Client: The target is a bacterial DUF503 domain-containing protein: MNVGVLILILQIPGCSSLKEKRGRLKPLLSRLQKEFKLSAAEVDDHDIWGRTVVACALVSNNAQHTQSALQKVANWVEREWRDMQLEDAQIEII

The starting minibinder is: MKIRKYSFALSSDKGKAKFAEFFSSYSPETVKPIVKLILESLKENLPVDSDQAKEWIKELEDALEKKPDPEAILSLLYKLQIKLNN

Backbone model:
Amino acid sequence: MNVGVLILILQIPGCSSLKEKRGRLKPLLSRLQKEFKLSAAEVDDHDIWGRTVVACALVSNNAQHTQSALQKVANWVEREWRDMQLEDAQIEII
Amino acid sequence: MKIRKYSFALSSDKGKAKFAEFFSSYSPETVKPIVKLILESLKENLPVDSDQAKEWIKELEDALEKKPDPEAILSLLYKLQIKLNN
Repeated sequence: MNVGVLILILQIPGCSSLKEKRGRLKPLLSRLQKEFKLSAAEVDDHDIWGRTVVACALVSNNAQHTQSALQKVANWVEREWRDMQLEDAQIEII
Repeated sequence: MKIRKYSFALSSDKGKAKFAEFFSSYSPETVKPIVKLILESLKENLPVDSDQAKEWIKELEDALEKKPDPEAILSLLYKLQIKLNN
């Protein structure tokens, strides 16, 4: 049993308020939780309009599967979530 | 875009060192919600009947609320990981 952690550092271009940030962030978190079946939340930069740090956690019986799944999520965010720009991604397997 | 990959096992000295290095990159305020996400994911996969696992979860929650210590947190996560495999 392995725990994978994905840290996503995202820029939110044109965001001009915390209310707008939460409105842009909430659909991303919902997609990560429901479609990819991840535990996910904003973990840093809560007071910064144009940037967020999101963490995801996934438990699996296979470390290679966990790493591959989280890498696919990071790639998907970069390619498909055009509302934000992926600055950096970090994957940790525990 | 750069994707940094860190692959480690909590059972190895190298994996423990990599985990500690990872968490040294974040403030305690950032580490706490990350560990809470990990715990949420572990809880979804734990046998609900394990009294030992319940005790370790409570110790982890208490450690997170008081003074987060990466080494103590890592030790508790490792114990829970072993329990999941048994």

Consultant: All structures and binding effects here are computed predictions, not measurements.

Client: Does N45Q in the binder make the association less stable?

Consultant: No, predicted stability is about the same. Both amides rest against target V59 from helix 2. Binder S41 loses its hydrogen bond to the V59 backbone, apparently at little cost. The starting design remains the parent.

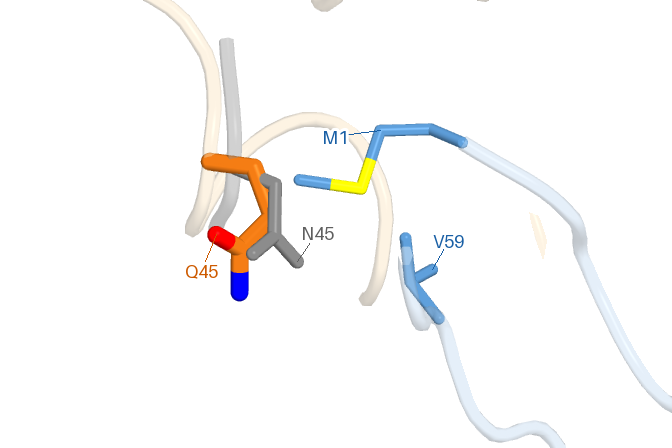
N45Q near target M1 and V59, with the old side chain gray, the new one orange and target residues blue. These views use one predicted model apiece and draw its polar contacts as dashes; the description keeps to bonds found in a majority of the models.

Client: Does M1F favour binding or disfavour it?

Consultant: Neither, the predictions suggest. The binder's first residue already meets target E78 and L86. Phenylalanine also reaches A89, without evident benefit.

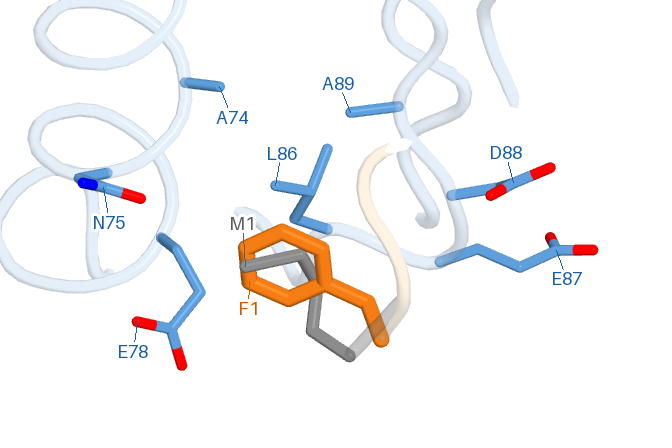
M1F beside target E78, L86 and A89.

Client: True or false: the Y26R mutant and the parent bind about equally?

Consultant: True, as modelled. Arginine keeps this loop's hydrogen bond to target Q90 but loses the tyrosine's contact with target I7, which seems dispensable.

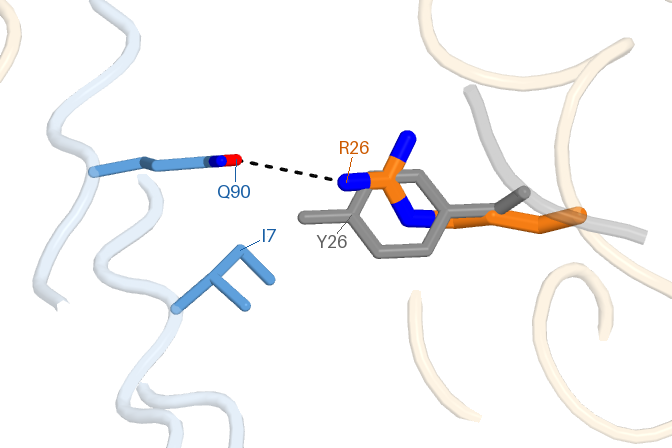
Y26R with target I7 and Q90.

Client: Is K5Q likely to strengthen binding?

Consultant: No, it is probably neutral. In the binder's strand, lysine only grazes target Q67, Q71 and I91. Glutamine settles against Q67, but neither it nor small shifts elsewhere earn it a place in the parent.

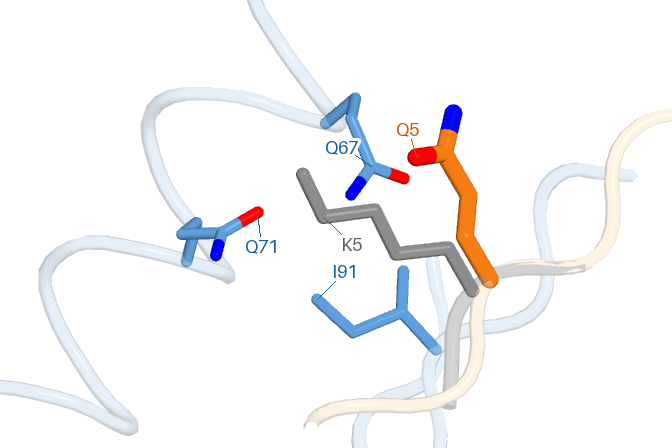
K5Q with target Q67, Q71 and I91.

Client: Does R4A+L37H make the association less stable?

Consultant: Yes, it is predicted to be less stable, and the mutant has no reliable docked position. Binder R4 forms a salt bridge with target D88, while L37 in helix 2 covers target S39, A40, A41 and A55. Losing the charge could hurt, as could putting a polar ring on that largely nonpolar patch; the pair cannot tell us which. Both mutations are dropped.

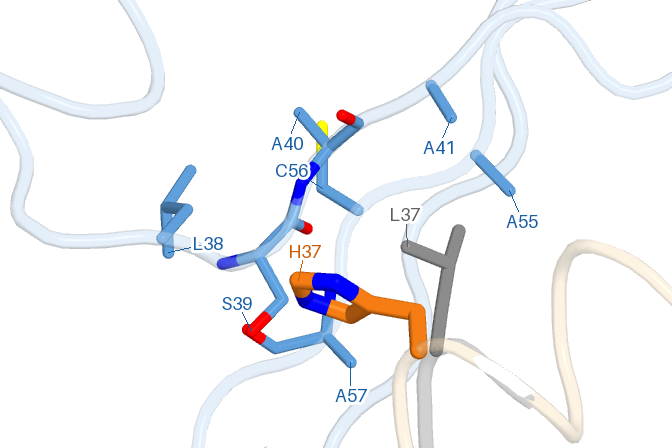
L37H laid onto the parent's pose, near target S39, A40, A41 and A55.

Client: Does K67G+Q81S favour binding or disfavour it?

Consultant: Neither, it seems from the modelling. Binder loop position 67 makes no lasting contact either way. Q81 in helix 4 hydrogen-bonds to the backbone of target M1 and I94, whereas the shorter serine only brushes M1. Those bonds appear nonessential.

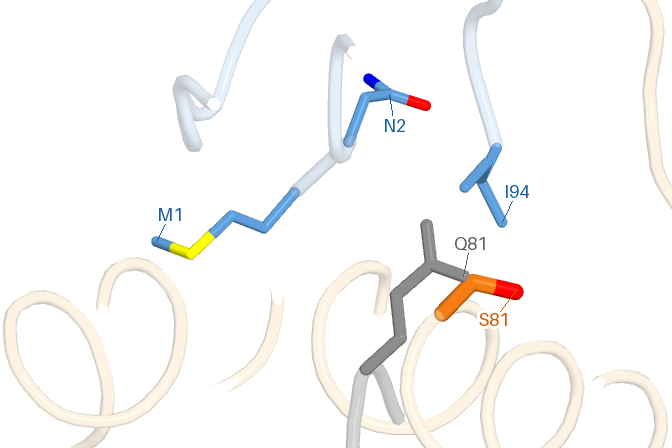
Q81S with target M1, N2 and I94.

Client: Suppose I claim that S41A binds about as well as the parent?

Consultant: The predictions agree. Serine in helix 2 touches target A57 and hydrogen-bonds to the V59 backbone. Alanine loses the hydroxyl and just skims them, again suggesting that this bond matters little.

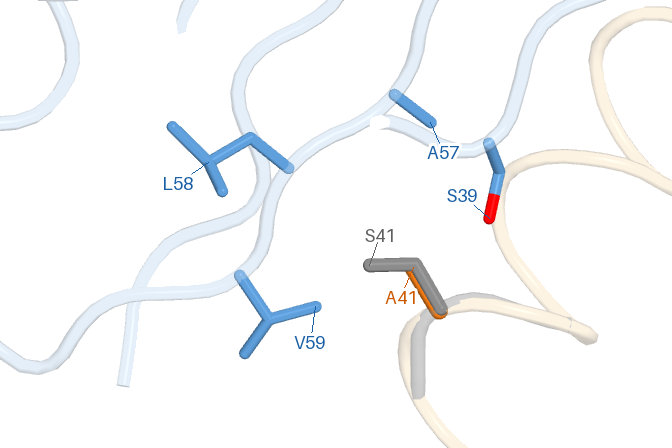
S41A facing target S39, A57 and V59.

Client: Is L37V+L77I likely to strengthen binding?

Consultant: Yes, likely, and this mutant becomes the parent. Valine keeps target S39, A41 and A55, leaves A40, and gains C56 and A57. In helix 4, binder L77 has no steady contact, while isoleucine grazes target I94. Binder Q81 also gains contact with target V3 and loses its bond to M1. A compact side chain may seat helix 2 better against these small residues, but neither mutation is seen alone.

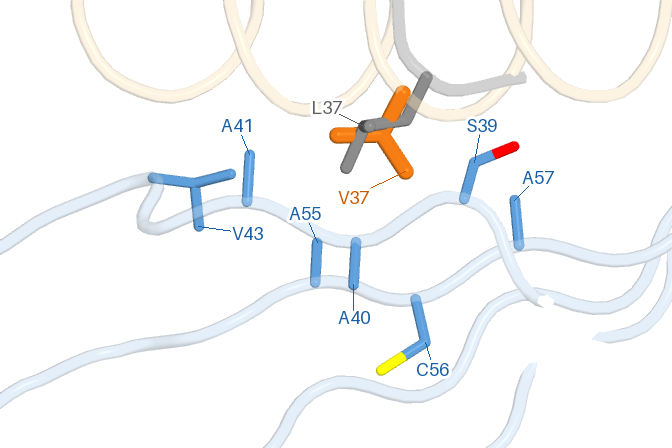
L37V against target S39, A41, A55, C56 and A57.

Client: Does I3L make the association less stable?

Consultant: No, computed stability is about the same. In the new parent, binder I3 reaches from its loop to target Q71, A74 and A89. Leucine keeps only A89, so this site seems to tolerate a looser fit.

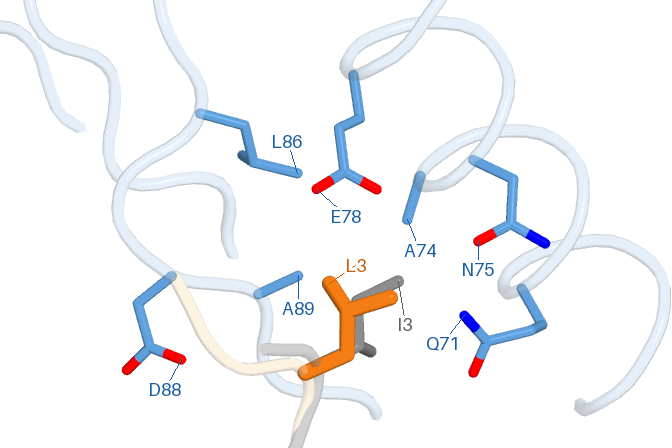
I3L near target Q71, A74 and A89.

Client: Does P33N favour binding or disfavour it?

Consultant: It is predicted to favour it, and joins the parent. Proline in helix 2 simply leans on target V43. Asparagine keeps that contact and hydrogen-bonds to the V43 backbone, which proline cannot do and which plausibly explains the gain. Meanwhile, a backbone bond to target S39 passes from binder S41 to V37.

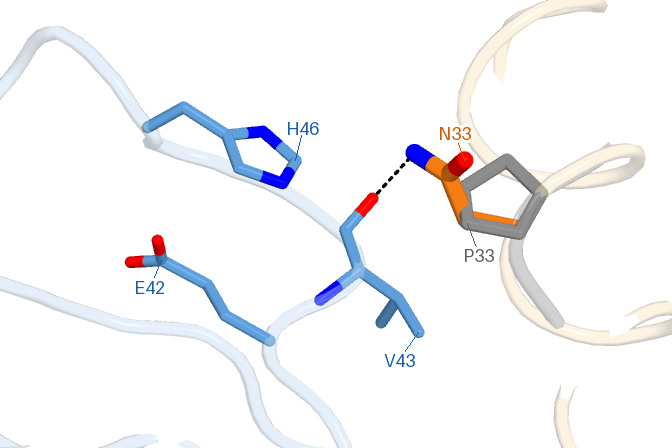
P33N with target E42, V43 and H46.

Client: True or false: S41A and this newer parent bind about equally?

Consultant: True again, by prediction. Alanine maintains the contact with target A57, and the bond to V59 goes unmissed. Serine stays.

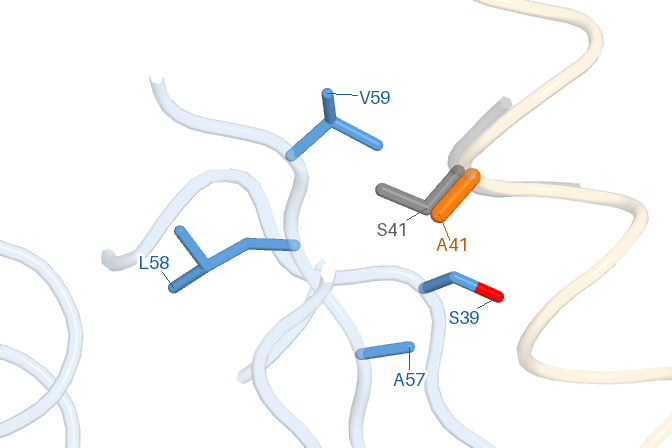
S41A in the newer parent, near target S39, A57 and V59.

Client: Is I38F likely to strengthen binding?

Consultant: No, it probably weakens it. Isoleucine in helix 2 lies against target V3 and V5. Phenylalanine keeps only V3, and the bond to target S39 moves back to binder S41. The ring may be too bulky to sit snugly here, so I38 stays.

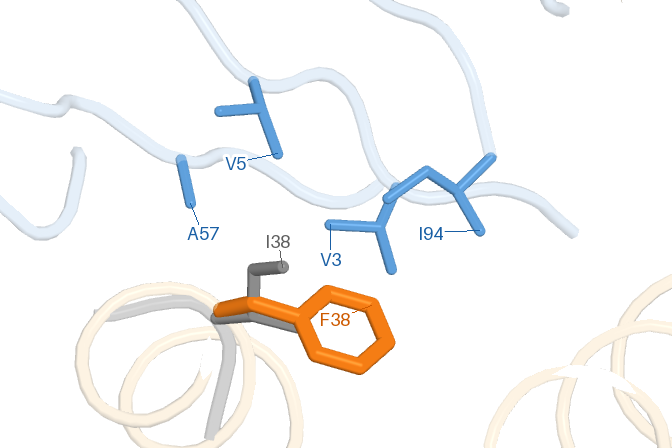
I38F beside target V3, V5 and A57.

Client: Does K5I make the association less stable?

Consultant: No, modelled stability is about the same. Isoleucine retains the lysine's contact with target Q67 and adds I91, and binder M1 and I3 gain contacts too. That is not enough to replace the parent.

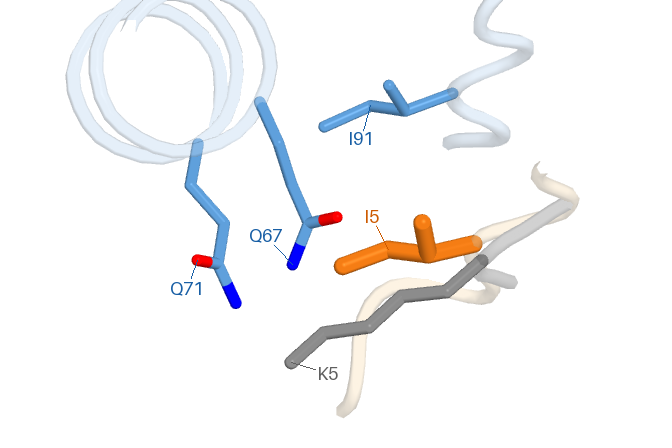
K5I with target Q67, Q71 and I91.

Client: Does L74A favour binding or disfavour it?

Consultant: It favours it in the predictions, and is carried forward. Neither residue at this helix 4 position steadily touches the target, and binder I38 loses contact with target V3. The contacts don't explain the gain; perhaps the binder's helices settle differently.

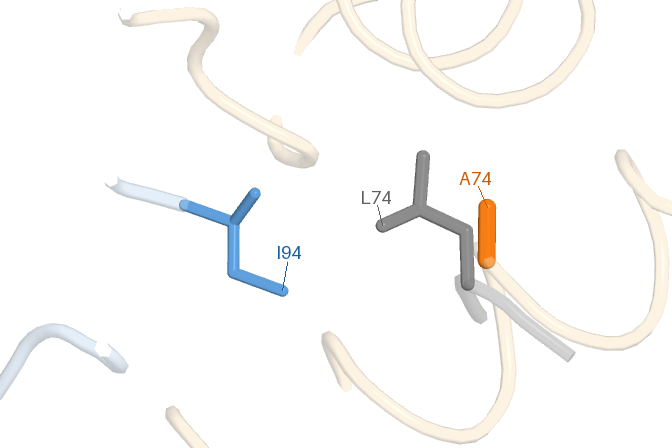
L74A, with target I94 shown.

Client: Is it true that K2H+A20M binds about as well as the parent?

Consultant: Yes, that is the expectation. Binder positions 2, in a loop, and 20, in helix 1, lack steady target contact before and after. Binder I38 regains target V3, to no clear effect, and neither mutation is kept.

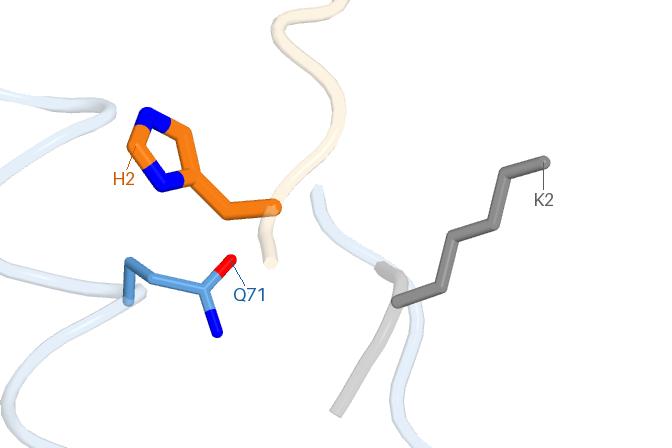
K2H near target Q71, with the old binder laid onto the new pose.

Client: Is K5I+Y6F likely to strengthen binding?

Consultant: Yes, likely, and both are kept. Isoleucine extends position 5's reach from target Q67 to Q71 and I91. Phenylalanine preserves the tyrosine's contacts with target Q90 and E92 and its backbone bonds to I91 and I93. A more nonpolar strand may pair better with the target's. K5I alone is neutral in an earlier parent, but Y6F is never seen alone, so the credit stays with the pair.

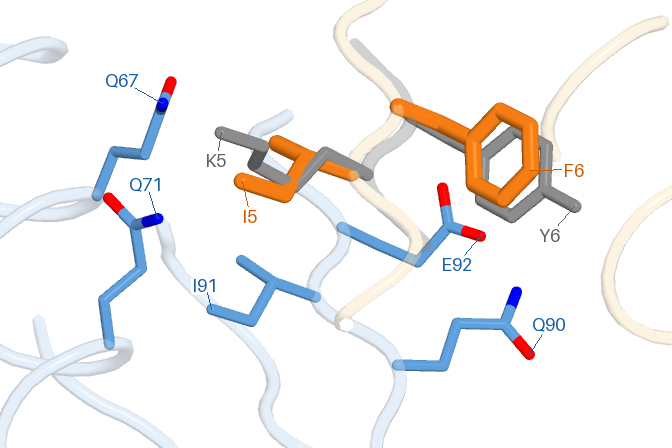
K5I+Y6F along target Q67, Q71, Q90, I91 and E92.

Client: Which design is best overall?

Consultant: This last mutant, carrying K5I+Y6F+P33N+L37V+L74A+L77I. It is predicted to bind far better than the start, with a confidently modelled interface: MKIRIFSFALSSDKGKAKFAEFFSSYSPETVKNIVKVILESLKENLPVDSDQAKEWIKELEDALEKKPDPEAIASLIYKLQIKLNN

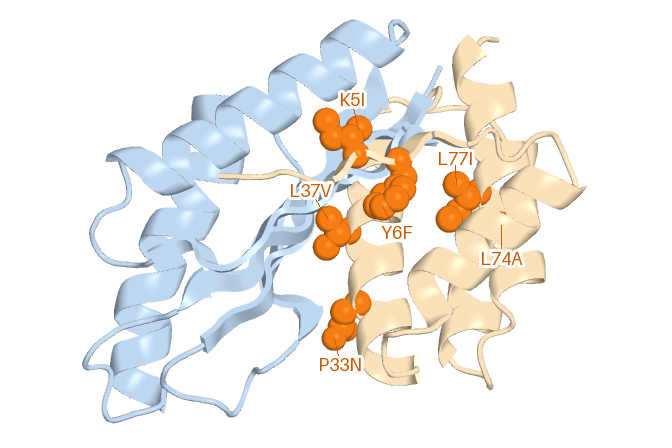
The final complex, with the target pale blue, the binder pale orange and side chains that differ from the start as orange spheres.

Client: So what does this target want from a binder?

Consultant: The predictions favour a strand paired with the target's own, binder residues 4, 6 and 8 making backbone hydrogen bonds to target A89, I91 and I93. In the best design, R4 pairs its charge with target D88, and I5 and F6 supply nonpolar bulk. Binder F8, L10 and F19 gather around target I94, while Q81, L84 and N85 hold the target's chain ends.

They also favour helix 2 lying across the target's sheet, with an amide at 33 for the backbone of target V43 and aliphatic residues at 34, 37 and 38 over target I7, A55 to A57, and V5. Valine at 37 comes with isoleucine at 77, and alanine is preferred to leucine at 74, away from the interface.

Avoid phenylalanine at 38, and losing R4 together with placing histidine at 37. Extra contacts alone promise little: the substitutions at binder positions 1, 3, 26, 41 and 45 leave predicted binding about the same.